The target was the small subunit of an NADH-dependent nitrite reductase from Actinomycetota. The site considered here spanned strands and adjoining loops, where charged side chains lay among small polar and aliphatic ones.

Target sequence: MTAIADPTWTLVGRVEDVPMLEGRTTAVDGRRIAIFRLPDGLAAIDAHCPHAAGPLADGIVADSCVTCPLHGRRFDLTTGLALNGDEAVAVHEIREEDGALWVRLA

Starting binder, a 122-residue nanobody (VHH): QVQLVETGGGLVQAGGSLRLSCAASGNLSIFNVVGWYRQAPGKQRELVAAITRKGSTNYADSVQGRFTISRDNAKNAVYLQMNSLTPEDTAVYFCNALRFVRTRGTSNPRYWGQGTQVTVSS

In silico complex, binder last:
């Protein structure tokens, strides 16, 4: 089933709008989501660090992790867990179809 | 309310191995991520390894290549195989489980176990 045919998927943009190793913020059903482009795929997480609401889409992306720009919490983009604290963010489903990006909340 | 129970800790000689297990009072498969954390005396608790429901894993740099996290759905458990142990691995090890929720404004539930002591003697 394609993302267009399944109403739980939301069109959020195009892959070329997310540069390599960068993040962009979007919204799915009123929930703020950060989308990242990685060498081996795409990632989608909650947009704000639970520690101090830091904007994760603005963070430094390296080693499949994002580092929050406010206090340096580093989150693994596969697990959603902070590597240097007890914080966690939800990891959502993301896929690319013909250049279009689709997100499904976990 | 979910309770997590860690087992498998103990005293081991440097170079030895231990296997920790984490079980839940309910079905562990409802959790999107299960992680192992450890806390040594006087140090902050740190993430050691994590496994997602789909089987993706992550490891702290200090344990990469020596520790393996795995999931056994038939036994409703998540394991941490710890090989080539050194005294620096001495800590209380905690299991943590995280469930993602779709509801706006609701925190994702997290549950912690009580911990199991691992002591590696030189």
């Amino acid at each position: 089933m394609t993302a267009i045919a399944d109403p739980t998927w939301t069109l959020v943009g195009r892959v070329e709008d997310v540069p390599m190793l960068e993040g962009r913020t979007t919204a799915v059903d009123g929930r703020r989501i950060a989308i990242f482009r990685l060498p081996d795929g795409l990632a989608a997480i909650d947009a704000h660090c639970p520690h101090a609401a830091g904007p994760l889409a603005d963070g430094i992306v390296a080693d499949s992790c994002v580092t929050c720009p406010l206090h340096g919490r580093r989150f693994d983009l596969t697990t959603g867990l902070a590597l240097n604290g007890d914080e966690a963010v939800a990891v959502h489903e993301i896929r690319e179809e013909d250049g279009a990006l689709w997100v499904r909340l976990a | 309310q979910v309770q997590l129970v860690e087992t498998g800790g103990g005293l081991v000689q440097a170079g030895g191995s231990l296997r920790l297990s984490c079980a839940a009072s309910g079905n562990l498969s409802i959790f999107n991520v299960v992680g192992w954390y450890r806390q040594a005396p006087g140090k902050q608790r740190e993430l050691v390894a994590a496994i997602t429901r789909k089987g993706s894993t992550n490891y702290a740099d200090s344990v990469q290549g020596r520790f393996t996290i795995s999931r056994d759905n038939a036994k409703n458990a998540v394991y941490l195989q710890m090989n080539s142990l050194t005294p620096e691995d001495t800590a209380v090890y905690f299991c943590n489980a995280l469930r993602f929720v779709r509801t706006r404004g609701t925190s994702n539930p997290r549950y912690w176990g009580q911990g199991t002591q691992v002591t590696v003697s030189s």

Nothing was measured; all structures and outcomes were computed predictions. Residues were numbered sequentially along each chain, without an antibody numbering scheme. Each mutant carried swaps in the binder and was compared with the baseline, the best design up to that point, from which it was made.

The V33I/S56G/R110E mutant was built from the starting design and was predicted to be the weaker binder. It enlarged a CDR1 side chain, removed one in CDR2 and reversed a charge in CDR3. Neither design was placed reliably on the target, so contacts could not explain the loss.

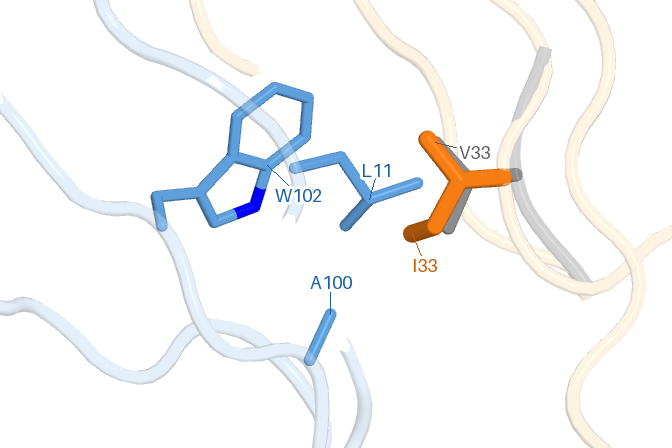
V33I near target L11, A100 and W102, with the old binder laid onto the new pose, the old side chain gray, the new one orange and target residues blue. In every panel, a dashed line is a polar contact in that particular model; the text goes by what most predictions agree on, which may be fewer bonds.

V33I alone brought predicted binding down. Adding a methyl group in CDR1 was thus unfavorable by itself, and the binding mode remained uncertain.

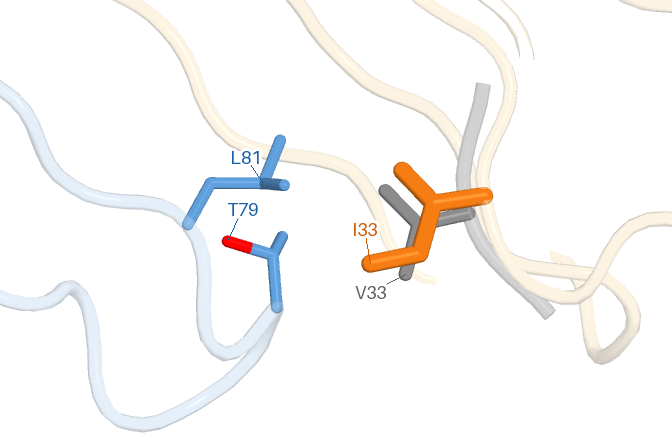
V33I with target T79 and L81.

Modelled binding under F100Y/R102P was impaired. These CDR3 swaps added a hydroxyl to an aromatic ring and replaced a flexible cation with proline, which restricts the backbone. Without a dependable pose, no structural cause could be assigned.

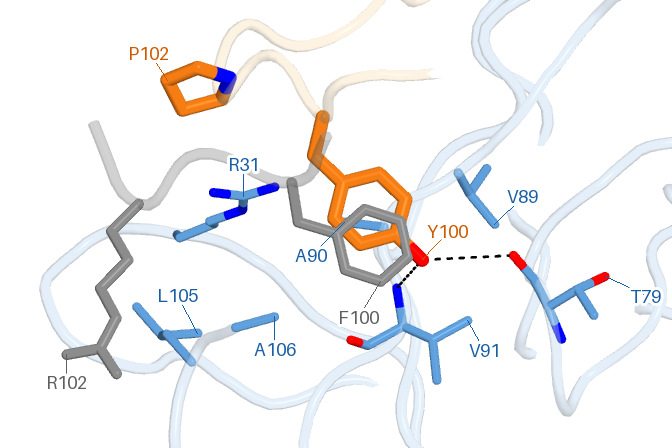
F100Y/R102P with target R31, V89, A90, V91, L105 and A106.

The prediction placed F100W below the baseline. A larger aromatic ring in CDR3 did not settle the nanobody on the target.

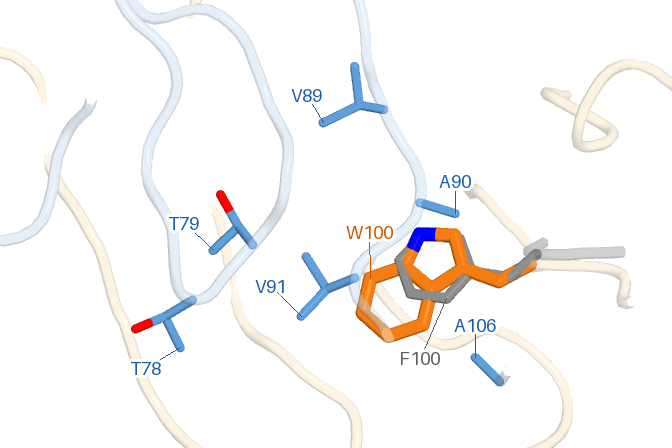
F100W with target T78, T79, V89, A90, V91 and A106.

For T52V, computed binding was weaker than that of the baseline. Valine kept the branched shape of this CDR2 threonine while removing its hydroxyl, but the complex was too uncertain to show whether that group had a partner.

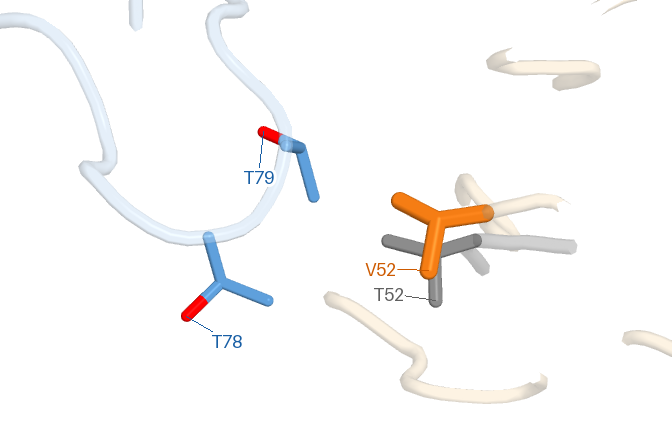
T52V with target T78 and T79.

The predicted effect of L98Y/F100L/R110I was unfavorable. The swaps shifted aromatic bulk along CDR3 and exchanged a charge for a hydrophobic group, again without producing a well-defined interface.

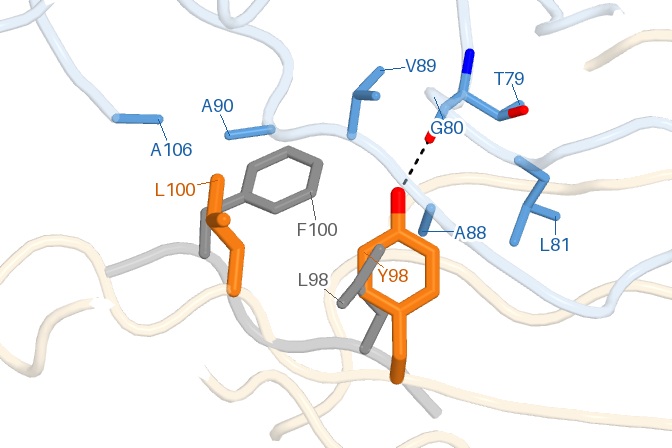
F100L and L98Y with target T79, L81, A88, V89 and A90.

The R99Q/F100M/R110Q mutant, also made from the starting design, was expected to bind more weakly. It removed positive charge from CDR3 and replaced the phenyl ring with a flexible thioether. No trustworthy contacts were available to explain the result.

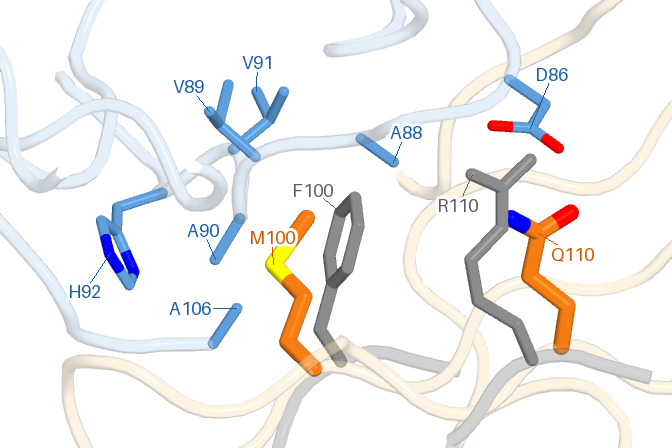
F100M and R110Q with target D86, A88, V89, A90, V91 and A106.

With K54R/F100L/N108S, predicted binding fell. The CDR2 swap conserved a positive charge, while the CDR3 swaps made both side chains smaller. The nanobody's placement stayed unresolved.

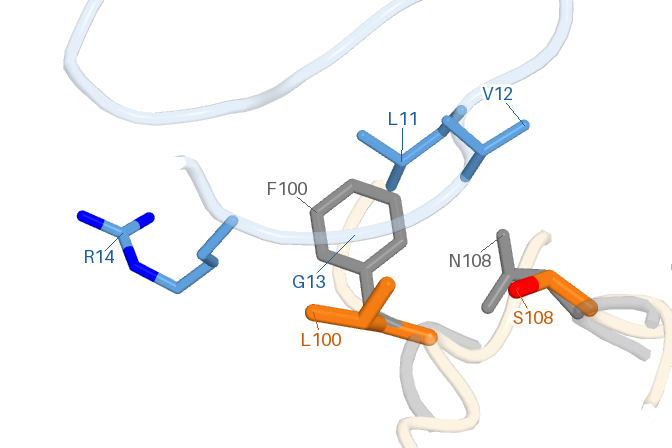
F100L and N108S near target L11, V12, G13 and R14, with the old binder laid onto the new pose.

Computed binding was impaired by F100L alone, still without a reliable pose. Every mutant replacing binder F100 had now fared worse, including the isolated leucine and tryptophan swaps, which suggested a preference for the size and shape of phenylalanine. The starting design remained the baseline.

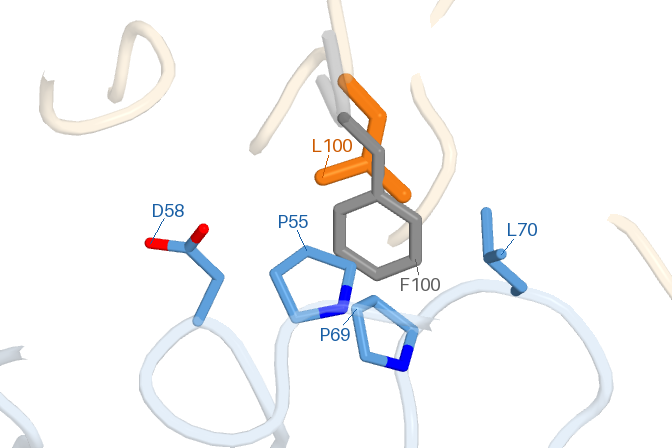
F100L near target P55, D58, P69 and L70, with the old binder laid onto the new pose.

The prediction placed N58K far above the baseline. With asparagine at this CDR2 position, the nanobody had lacked a defined binding mode. The lysine formed a salt bridge with target D76 and packed against D76 and L83. Its charged tip and aliphatic stem plausibly suited an acid lying beside a leucine, and may have anchored the whole interface. N58K was carried forward.

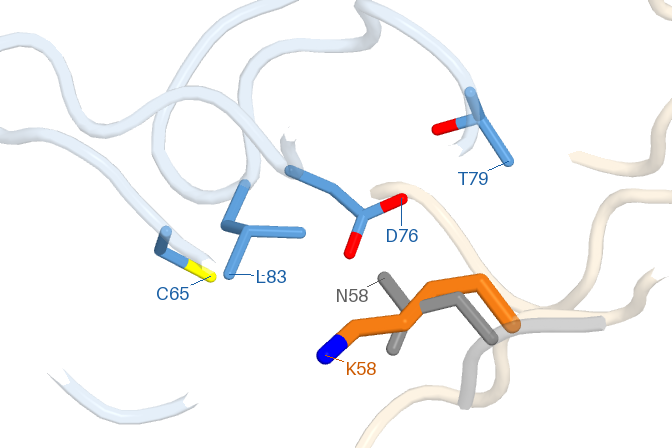
N58K with target C65, D76, T79 and L83.

For S56R/T106Y/R110Q, modelled binding was weaker than that of the N58K baseline. In CDR2, R56 packed against target T78, which serine had only grazed. In CDR3, neither residue at 106 made a lasting contact, and Q110 kept the hydrogen bond that arginine had made to the backbone of target D86. These contacts did not account for the decline, and the swaps were dropped.

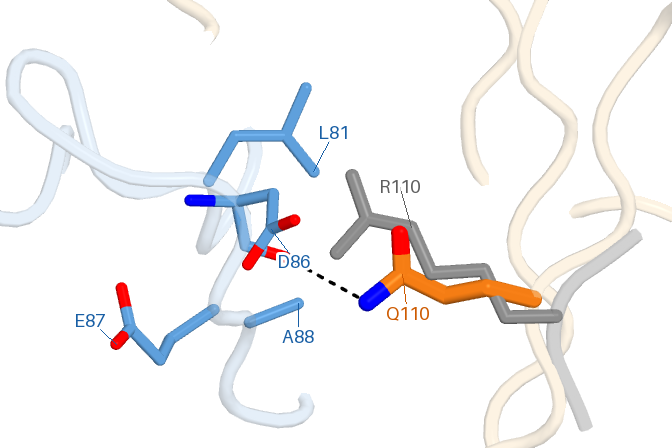
R110Q with target L81, D86, E87 and A88.

The predicted effect of T106Y/N108V was about neutral. Binder Y106, unlike threonine, lay against target R31 and D46 and hydrogen-bonded to the R32 backbone. V108 packed against target A88, V89 and A90, whereas asparagine had only brushed R31, D46, V89 and A90. Elsewhere, binder L98 gained contact with target L81, and the backbone of binder V101 lost its hydrogen bond to target R31. The added packing brought no clear net benefit, and the baseline was unchanged.

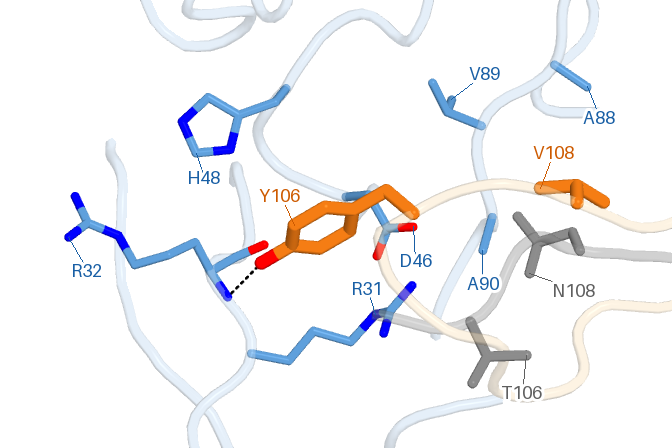
T106Y/N108V with target R31, R32, D46, A88, V89 and A90.

The T103D/T106Y/N108H mutant was built from the same baseline and was predicted to be the stronger binder. In place of asparagine's glancing contacts, H108 hydrogen-bonded to target D46 and packed against V89 and A90. Y106 reached target R31, D46 and H48 and bonded to the R32 backbone. Target R31, scarcely touched by binder T103, now bonded to the backbones of binder D103 and G105 instead of V101. Framework Y37 lost its contact with target D86.

Histidine offers both a flat packing face and polar nitrogens, so it may have suited this boundary between acidic and aliphatic residues better than valine. However, the accompanying T103D prevented that effect from being isolated. All three swaps were kept.

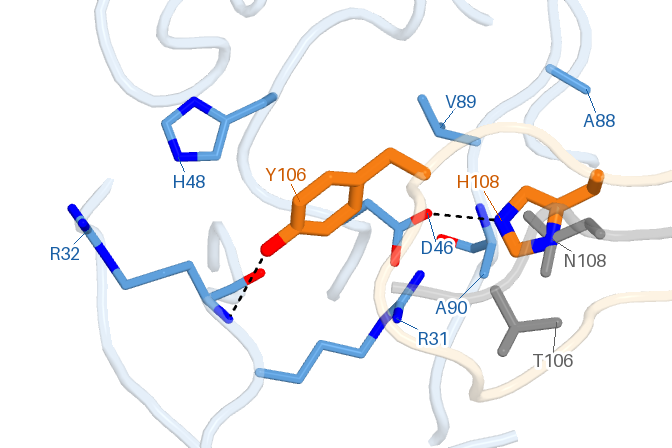
N108H and T106Y with target R31, R32, D46, H48, V89 and A90.

R102Q/Y106P lowered predicted binding relative to the new baseline. Binder R102 had rested against target P7, L105 and A106. Glutamine kept the L105 and A106 packing, hydrogen-bonded to their backbones, and bonded through its own backbone to target R31. Proline at 106, however, lost the tyrosine's contacts, and binder G105 lost its bond to R31. Removing the aromatic ring or constraining CDR3 may have outweighed the new bonds, although losing the arginine could also have mattered. Neither swap was retained.

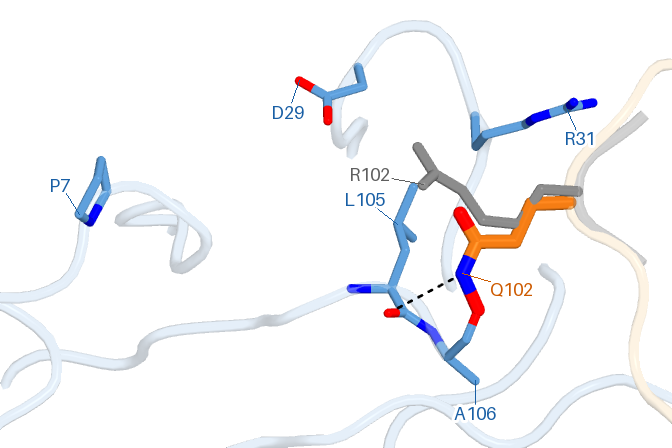
R102Q with target P7, D29, R31, L105 and A106.

Modelled binding under S107G/R110Q was improved. Glycine gave up the serine's marginal contact with target P50, and Q110 preserved the bond to the target D86 backbone. Larger changes appeared elsewhere. Framework Y37 hydrogen-bonded to the backbone of target A82, and binder L98 packed against target L81. Framework R45 traded its salt bridge with target D86 for a main-chain bond with G85. Binder R102 left target L105, and binder G105 lost its bond to target R31.

Glycine's flexibility may have let the nanobody settle differently against this target loop. R110Q had also appeared in weaker mutants, but neither swap was tested alone, so the credit could not be divided. Both were carried forward.

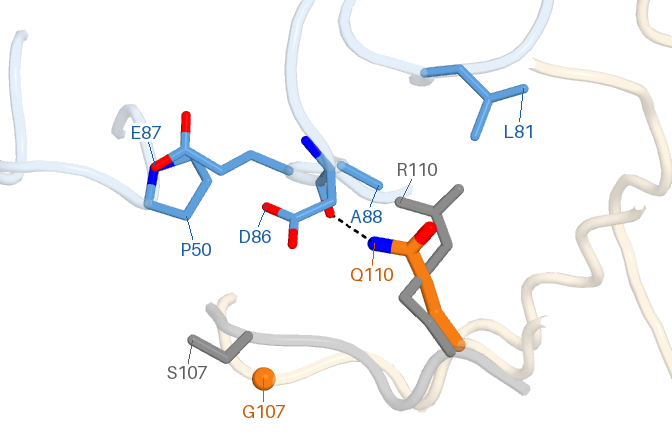
S107G/R110Q with target P50, L81, D86, E87 and A88.

The prediction placed D103S/H108V below the baseline. Serine lost the aspartate's faint contact with target R31. Valine packed against target A88, V89 and A90 but could not replace histidine's hydrogen bond to D46. Binder Y106 gained packing against target H48 and A53, while framework Y37, R45 and L47 lost their bonds to the backbones of target A82, G85 and L83, respectively. This was consistent with H108 helping to hold the pose, although D103S may have contributed. The swaps were discarded.

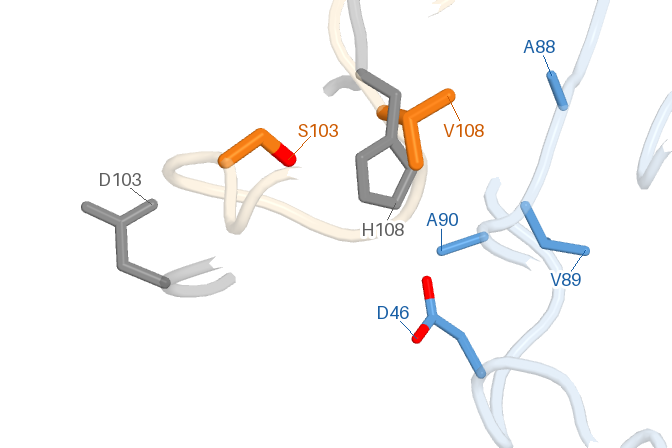
D103S/H108V with target D46, A88, V89 and A90.

The best design overall carried N58K/T103D/T106Y/S107G/N108H/R110Q. It was predicted to bind far better than the starting nanobody, through a confidently modelled interface.

Final sequence: QVQLVETGGGLVQAGGSLRLSCAASGNLSIFNVVGWYRQAPGKQRELVAAITRKGSTKYADSVQGRFTISRDNAKNAVYLQMNSLTPEDTAVYFCNALRFVRDRGYGHPQYWGQGTQVTVSS

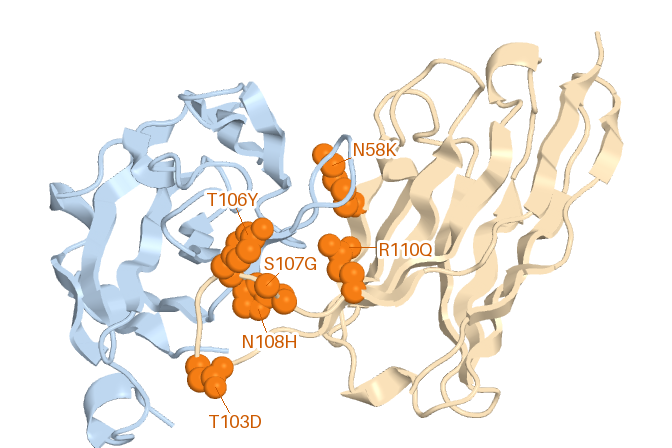
The final complex, with the target pale blue, the binder pale orange and side chains that differ from the start shown as orange spheres.

Above all, the predictions favored lysine at binder position 58, paired with target D76, the only gain traced to a single swap. A further salt bridge joined binder K54 to target E93. Hydrophobic packing came from binder V33, L47 and L98 around target L81, and from binder F100 against target A90, V91 and A106. Binder T52 rested on target T79, and binder W112 on target D86. Binder Y37, R45, L47 and Q110 bonded to the backbone of the target loop from A82 to D86, while the CDR3 backbone at 102 and 104 held target R31.

At binder position 108, the predictions appeared to favor a side chain that could both pack and hydrogen-bond to target D46, as histidine did. D103, Y106, G107 and Q110 were supported only in combinations, and the first three made no steady contact in the final model. The predictions argued against replacing F100, enlarging V33 to isoleucine or exchanging T52 for valine, although those swaps were tested before a reliable pose emerged. They also disfavored the combinations that put proline at 106 or traded H108 for a purely hydrophobic side chain.